The target is the DUF2089 domain-containing protein from Microbacterium oxydans.

Target sequence: MAGQMIGFAEIAEKMGVVLRHARIAVSSDPDFPEPLTPPGFRSPGWDEKVIDAYLEKRTERSFGRVGRPPATAEGRRVKLSAEQNEKIRHLVREHGSIAAASRVLGISEVTMRTRLNGRSSWVDAEFPKLAAHLGVSESELRGE

Starting minibinder sequence: SEEAERERRMRRKFRLIARMHPGATLEEIKRIVEEGIREVAGVDPILQEFYEDVLEYVEELEEEEERRRR

Predicted complex (target, then binder):
């Protein structure tokens, strides 16, 4: 039972990130479990089972963000070049913010950034909405 | 308002990063955050969103600074 206390290094390993990201997660997430060690100790410690349960819930929060409909439900996917995505990023930033554009498209800010970074493909139906928001043609967005 | 509350959340996240890197310039914080995004993308969406919010706040500060300089 003494081996059930874990620190930042084991949390980072369980999360699949380097140590500094685990420190950010602990500091930034109000739902992160409180450590068992009192304030003033050099290293905080947590009960491993508490951390495992928290990380399971964290994965569920990430995977099933049910507050937004899936963007993939309604259409063809369109992959643009990195150059074209960068042009769109500039247009979005000049017009307003990535957050404002994501709201126009009905997708999360994270999903919007994955479009702009090329990590996900656009949905065909997103182009008319984005074009109207930015005041440009769909052809300009598509690089045609 | 929702915009004001969003800005306060982003500023809080920025302050967390700035506190962890005392003396860092805005440009240095931007590089730290961009590296963070690369390291957590596809691994932890909550951390990705955190870093992306900080990046957006940094970009807003850069635009504001350019306006003041003319």
């Amino acid at each position: 039972m003494a081996g059930q206390m874990i620190g930042f290094a084991e949390i980072a390993e369980k999360m699949g990130v380097v140590l500094r990201h685990a420190r950010i997660a602990v500091s930034s997430d109000p739902d992160f479990p409180e450590p068992l060690t009192p304030p003033g100790f050099r290293s905080p410690g947590w009960d491993e089972k508490v951390i495992d349960a928290y990380l399971e819930k964290r994965t569920e929060r990430s995977f099933g963000r049910v507050g937004r409909p899936p963007a993939t439900a309604e259409g063809r996917r369109v992959k643009l070049s990195a150059e074209q995505n960068e042009k769109i990023r500039h247009l979005v930033r000049e017009h307003g913010s990535i957050a404002a554009a994501s709201r126009v498209l009905g997708i999360s800010e994270v999903t919007m950034r994955t479009r702009l970074n090329g990590r996900s493909s656009w949905v065909d139906a997103e182009f008319p909405k984005l074009a109207a928001h930015l005041g440009v043609s769909e052809s300009e967005l598509r690089g045609e | 308002s929702e915009e004001a509350e969003r800005e306060r959340r982003m500023r809080r996240k920025f302050r967390l990063i700035a506190r962890m890197h005392p003396g860092a310039t805005l440009e240095e914080i931007k590089r730290i955050v961009e590296e963070g995004i690369r390291e957590v993308a596809g691994v932890d969406p909550i951390l990705q969103e955190f870093y992306e919010d900080v990046l957006e706040y940094v970009e807003e500060l850069e635009e504001e600074e350019e306006r003041r300089r003319r």

Every structure and binding effect described here is a computational prediction, not a measurement.

The first variant carries V40A, D44E and E59R. Binder V40 rests against target H21, D44 forms a salt bridge with target R58, and E59 has no stable contact. Is this variant predicted to bind less well than the parent sequence?

Prediction: Yes, less well. The binder shifts, and A40 loses H21. E44 keeps the salt bridge and adds contact with target M15 and V17, while R59 grazes target N117. Alanine may be too short to reach the histidine ring. The parent sequence stays.

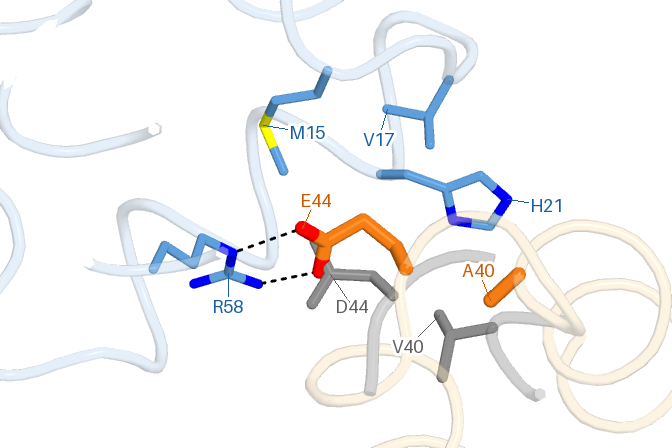
D44E and V40A with target M15, V17, H21 and R58, with old side chains in gray, new ones in orange and target residues in blue. Each close-up shows one of several predicted models, with close polar atoms joined by dashes; the description keeps to bonds found in a majority of the models.

E3D, R6K and E59Q replace binder residues that make no lasting contact with the target. Do they make the modelled binder stickier?

Prediction: No, about equally sticky. The pose moves, but the new residues also stay clear of the target, which probably explains the tolerance. The replacements are not kept.

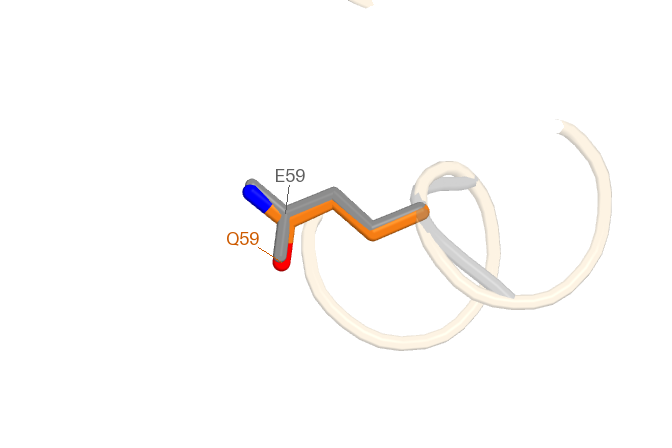
E59Q, with the old binder overlaid on the new pose and no target residue near enough to draw.

Next come E3V, I37Y and E49F. Of the original residues, only E49 engages the target, through a salt bridge with R65. Is this a neutral change for predicted binding?

Prediction: No, it is detrimental. The binder repositions, with F49 against target F63, P70, R77 and S121, Y37 hydrogen-bonded to target K79, and V3 against target G106. Binder E2 pairs with target K129. These gains seem outweighed by the costs: the R65 bridge disappears, binder L16 leaves target S28, and binder R6 approaches the like-charged target R77 and R115. The variant is dropped.

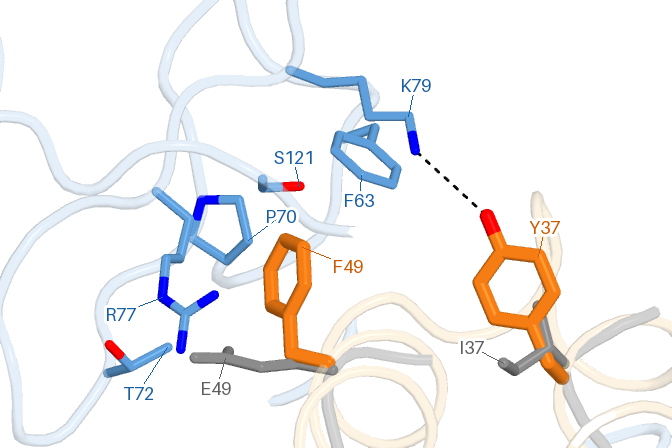
E49F and I37Y with target F63, P70, R77, K79 and S121, the old binder overlaid on the new pose.

E39S, A41V and L55I follow. Binder E39 pairs with target R20 and both touches and hydrogen-bonds to target H21, while A41 and L55 have no regular partner. What is the expected consequence for binding?

Prediction: Decline. In a shifted pose, S39 keeps the hydrogen bond, but a short, neutral serine cannot form the salt bridge. That loss is the likeliest cause, since V41 and I55 gain nothing. The parent sequence is retained.

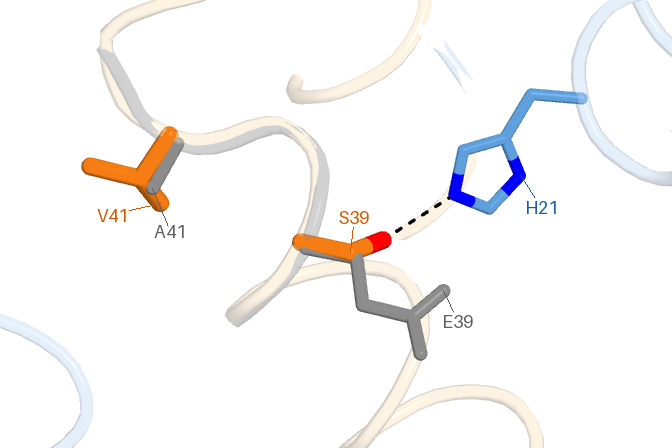
E39S and A41V with target H21, the old binder overlaid on the new pose.

A41S, L47I and E56Q are tried together. Binder L47, in the third helix, nestles against target H21, I24 and A25; the other two make no consistent contact. Would this count as affinity-maturing in the model?

Prediction: No, it erodes affinity. The binder moves, I47 loses target I24, and binder L16 loses target S28. Q56 only brushes target T114, and S41 remains free. Isoleucine branches closer to the backbone than leucine and may fit this patch less well. The variant is set aside.

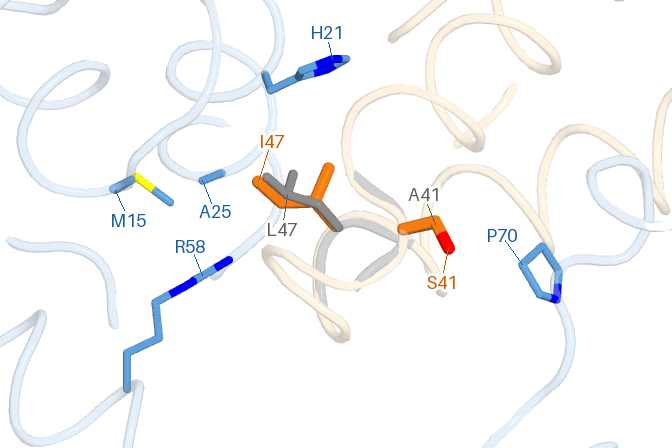
L47I and A41S with target M15, H21, A25 and R58, the old binder overlaid on the new pose.

Consider R6A, I32L and D44S. Binder D44, in the loop before the third helix, pairs with target R58, whereas R6 and I32 do not engage the target. Are these replacements predicted to help or hurt?

Prediction: They hurt badly and are discarded. No reliable complex emerges, so new contacts cannot be read. Removing the charge facing R58 is a plausible cause, though I32L could also disturb the binder's fold.

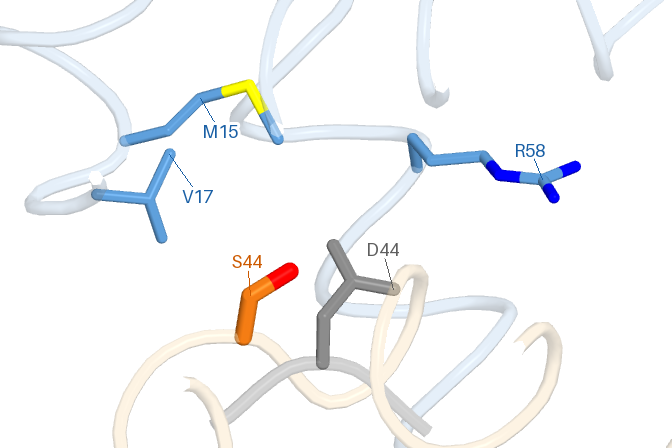
D44S with target M15, V17 and R58.

R6N, E49I and Y51V come next. Binder R6 is free, E49 pairs with target R65, and Y51 lies against target H21 and I24, hydrogen-bonding to the histidine. Is the variant expected to bind less well than the parent sequence?

Prediction: Yes, far less well, and the binder cannot be placed with confidence. Valine lacks tyrosine's ring and hydroxyl, and isoleucine cannot form a salt bridge, so either loss could be responsible. Nothing is carried forward.

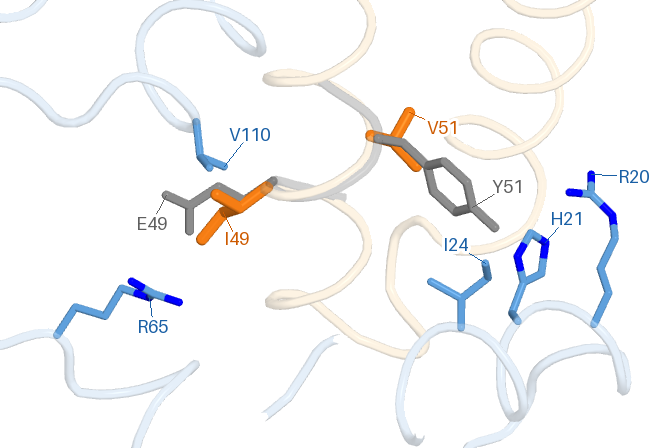
Y51V and E49I overlaid on the parent's pose, with target R20, H21, I24 and R65.

Now take L16A, G36R and E60R. Binder L16 leans on target S27 and S28, G36 skims target R20 and H21, and E60 has no partner. Does the predicted binder become stickier?

Prediction: No, much less sticky, with no dependable binding arrangement. A bulky, positive residue at 36 might crowd and repel target R20, while alanine at 16 offers less surface for packing. The parent sequence stands.

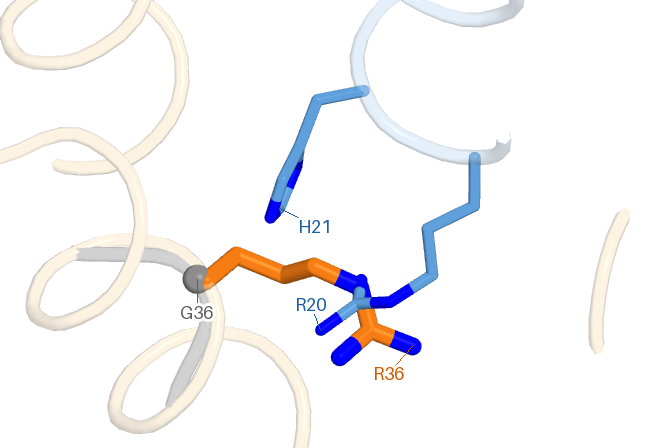
G36R overlaid on the parent's pose, with target R20 and H21.

Another variant combines M10E, V43I and I46E. Binder M10 has no stable contact, V43 lightly touches target M15, G16 and V17, and I46 sits against target R58. Is the change neutral for computed binding?

Prediction: No, it is beneficial, and this variant becomes the parent sequence. In an adjusted pose, E46 still lies against R58 and now forms salt bridges with target R58 and R61, apparently outweighing the nearby negative charge of target D29. E10 and I43 behave like their predecessors, so I46E is the probable source of the gain, although it is not tested alone.

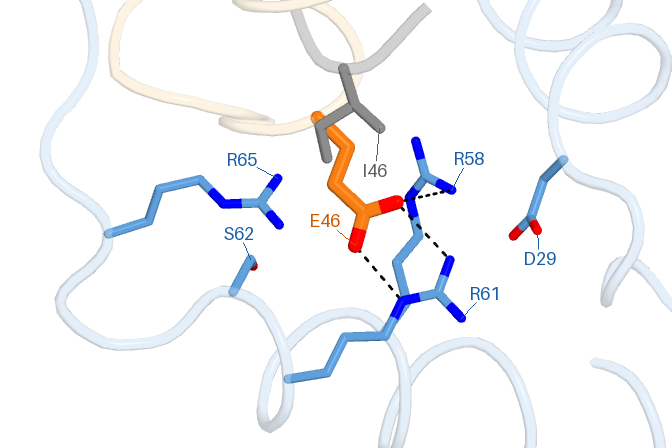
I46E with target D29, R58, R61, S62 and R65.

R6H, I17F and E56Q are made on this new parent sequence. Binder R6 is free, I17 meets target I24, and E56 grazes target S120. What is the predicted effect on binding?

Prediction: None. The pose shifts, F17 keeps the I24 contact, and H6 and Q56 have no lasting partners. Position 17 appears to accept a larger hydrophobic side chain without profiting from it. The parent sequence is unchanged.

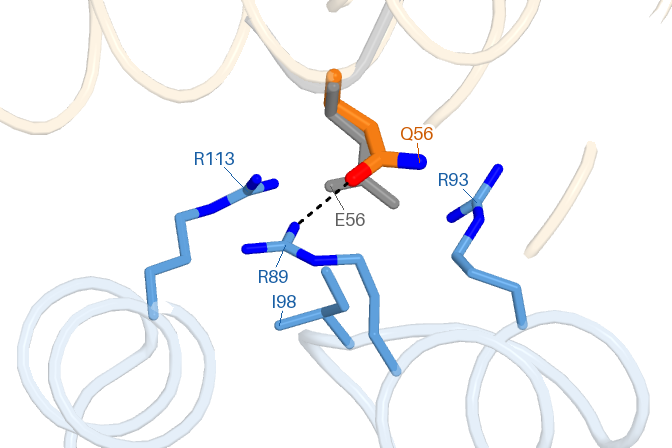
E56Q with target R89, R93, I98 and R113, the old binder overlaid on the new pose.

Next are R6V, V40T and P45Y. Binder R6 has no partner, V40 contacts target H21, and P45 contacts target S62. Would the model class these replacements as affinity-maturing?

Prediction: No, affinity stays about flat, and they are not adopted. With the binder repositioned, V6 stays free and T40 preserves the H21 contact, probably because threonine is shaped like valine. Y45 reaches target R65 and R68 as well as S62, without evident benefit.

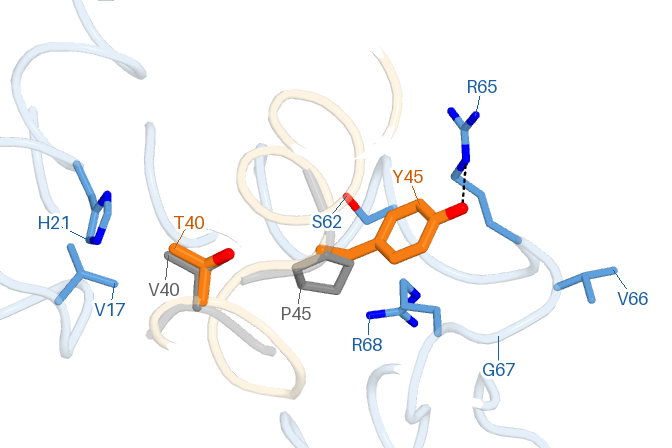
P45Y and V40T with target H21, S62, R65 and R68, the old binder overlaid on the new pose.

The following variant carries E3A, M20E and G36S. In the current parent sequence, E3 forms a salt bridge with target R119, M20 rests on target I24, and G36 just reaches target R20 and H21. Does the combination help or hurt predicted binding?

Prediction: It helps, and it becomes the parent sequence. The pose changes and S36 hydrogen-bonds to target R20, suggesting that a small polar group suits this spot. E20 only brushes target R23 and I24, though its charge may complement the arginine. A3 loses the salt bridge, and binder E39 no longer packs against H21. No single replacement can be given the credit.

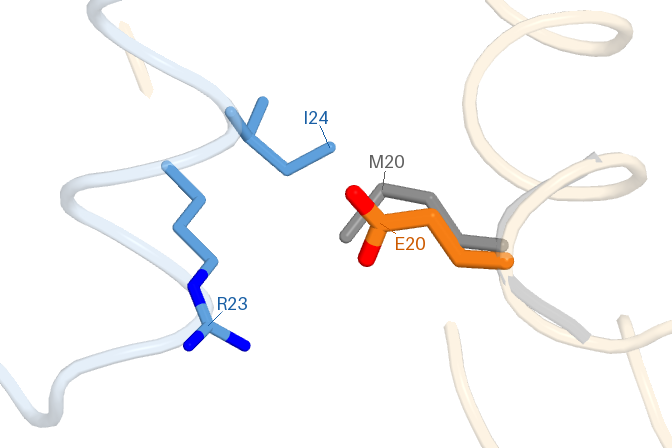
M20E with target R23 and I24, the old binder overlaid on the new pose.

L16A, E46I and L47I are then combined. Binder L16 touches target S28, E46 pairs with target R58 and R61, and L47 covers target H21, I24 and A25. Is the variant predicted to bind less well than the parent sequence?

Prediction: Yes, far less well. A16 loses its contact, I46 touches R58 but forms no salt bridges, and I47 again misses I24. Losses at these separate parts of the interface probably add up. The variant is dropped.

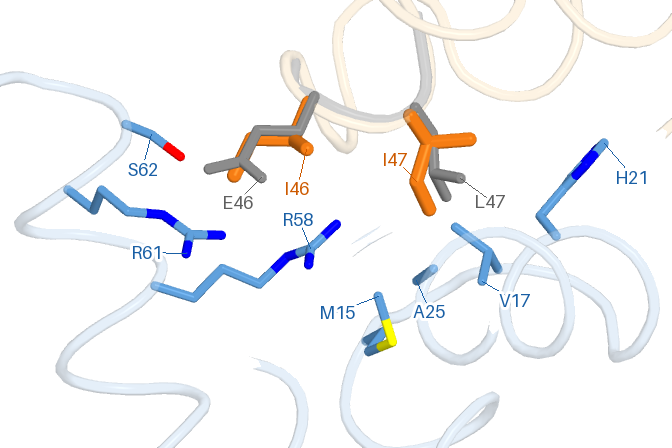
L47I and E46I with target H21, A25, R58 and R61, the old binder overlaid on the new pose.

Consider V40Q, L47Q and E66R. Binder V40 and L47 both lie against target H21, with L47 also meeting I24 and A25, while E66 is free. Is the binder expected to become stickier?

Prediction: No, much less sticky. In a displaced pose, Q40 and R66 have no stable partners, Q47 merely skims target R68 and P69, and binder E46 loses target R58. The polar glutamines seem unable to reproduce the hydrophobic packing around H21. The parent sequence stays.

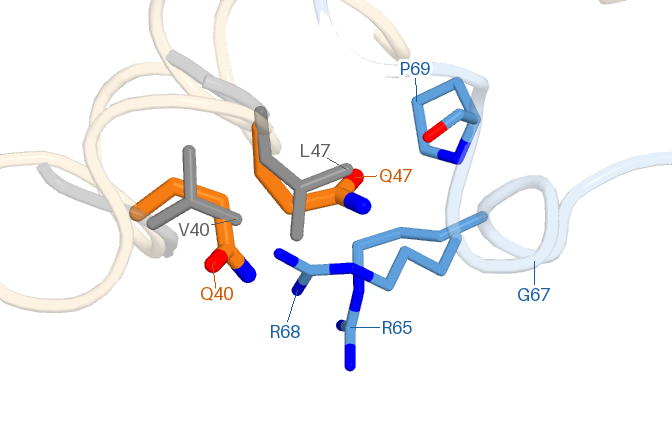
L47Q and V40Q with target R65, G67, R68 and P69, the old binder overlaid on the new pose.

P45N, L47Q and R67W follow. Binder P45 touches target S62, L47 occupies the patch formed by target H21, I24 and A25, and R67 has no partner. Is the modelled change neutral?

Prediction: No, it is strongly detrimental and is not kept. N45 hydrogen-bonds to the backbone of target S62 and reaches F63 and R76, binder L55 meets target R119, and W67 stays free. Q47 hydrogen-bonds to the backbone of target H21 and still touches A25, but loses I24. The polar bonds apparently cannot replace leucine's fit, though losing proline at the start of the helix may also matter.

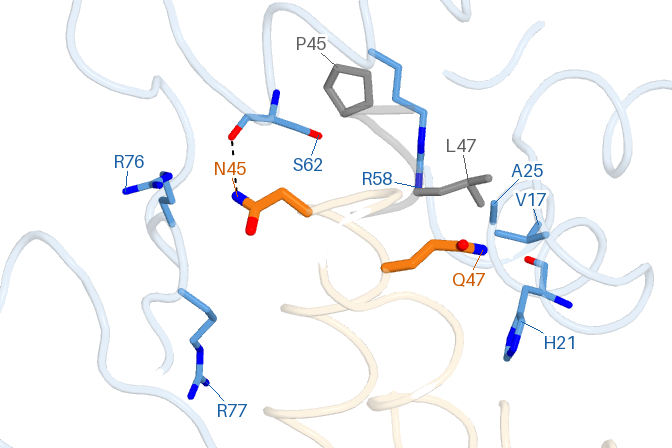
L47Q and P45N with target H21, A25, S62 and R76.

Now take D44I, L47M and E63R. Binder D44 pairs with target R58, L47 sits on target H21, I24 and A25, and E63 grazes target V110. What verdict describes the predicted consequence for binding?

Prediction: Decline. The drop is large, with no trustworthy complex, and the variant is discarded. Isoleucine removes the charge facing R58, and flexible methionine may not match leucine's shape, but their effects cannot be separated.

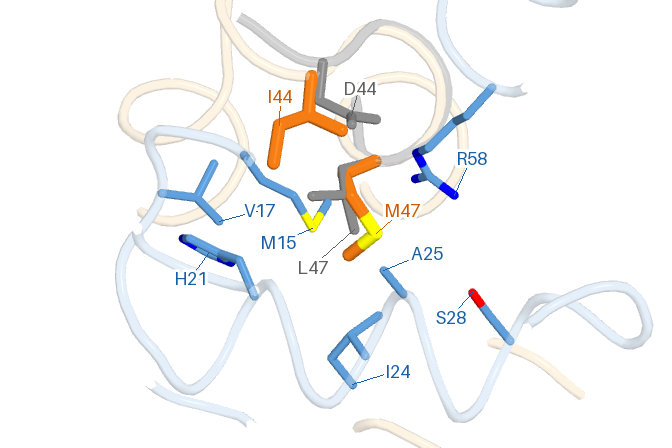
L47M and D44I overlaid on the parent's pose, with target H21, I24, A25 and R58.

D44Y, L47Y and E62Y each introduce a tyrosine. Binder D44 and E62 form salt bridges with target R58 and R119 respectively, and L47 meets target H21, I24 and A25. Would this be affinity-maturing in the calculations?

Prediction: No, it sharply erodes affinity, and the binder's placement is uncertain. Tyrosine cannot supply the lost negative charges and may be too large at position 47. The parent sequence is retained.

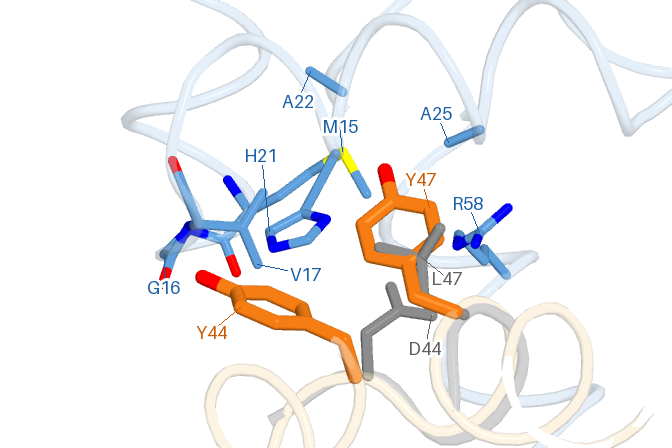
L47Y and D44Y overlaid on the parent's pose, with target V17, H21, A25 and R58.

V40R, E59R and E63R each introduce an arginine. Binder V40 rests on target H21, while E59 and E63 lightly touch target R119 and V110 respectively. Is this expected to help or hurt?

Prediction: It hurts greatly, leaving no convincing complex. Arginine may be too long for position 40, and the added positive charge probably opposes an arginine-rich target surface. The variant is not kept.

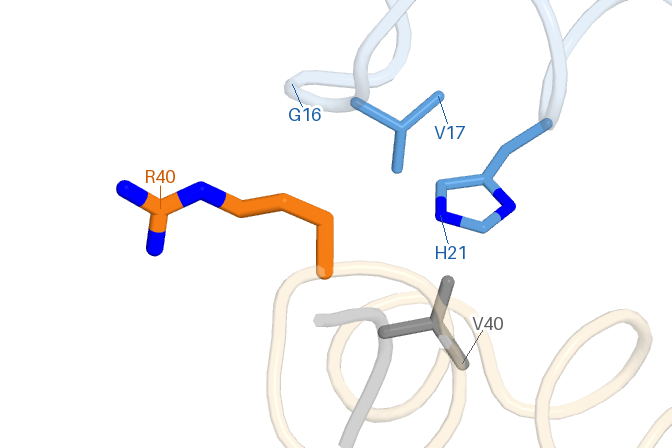
V40R overlaid on the parent's pose, with target G16, V17 and H21.

The best design carries M10E, V43I and I46E together with E3A, M20E and G36S. It is predicted to bind far better than the starting sequence, with a confidently modelled interface.

Final sequence: SEAAERERRERRKFRLIAREHPGATLEEIKRIVEESIREVAGIDPELQEFYEDVLEYVEELEEEEERRRR

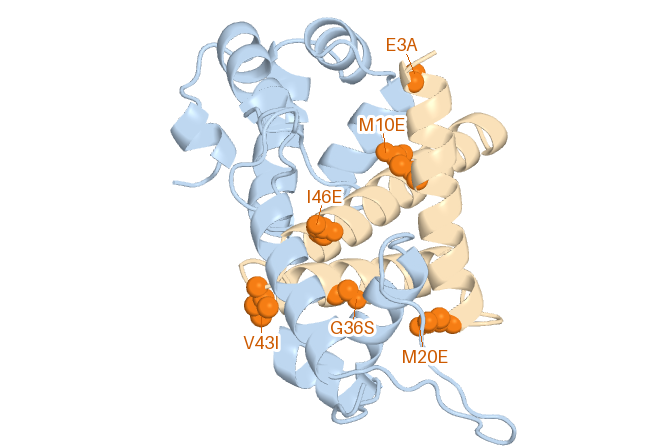
The final complex, with the target pale blue, the binder pale orange and side chains that differ from the start as orange spheres.

Against this target, the predictions favor a close-fitting hydrophobic patch surrounded by acidic residues, although every variant changes several positions at once. Binder L47 covers target H21, I24 and A25, and all variants replacing it fare worse. Binder L16, I17, F50 and Y51 extend the packing across target H21, I24 and S28, with Y51 also hydrogen-bonding to H21. Position 40 suits a small branched residue, valine or threonine, while position 17 tolerates phenylalanine and position 45 tolerates tyrosine.

Around this patch, the models favor partners for the target's arginines: binder E39 and a small, hydrogen-bonding S36 for R20, D44 for R58, and E46 for R58 and R61. Binder E56 and E62 pair with target R77 and R119 in the final model, though the evidence that they matter is weaker. The predictions argue against removing the acids at 39, 44 and 46, shrinking L16 or Y51, placing arginine at 36 or 40, and trading the fit of L47 for extra contacts elsewhere.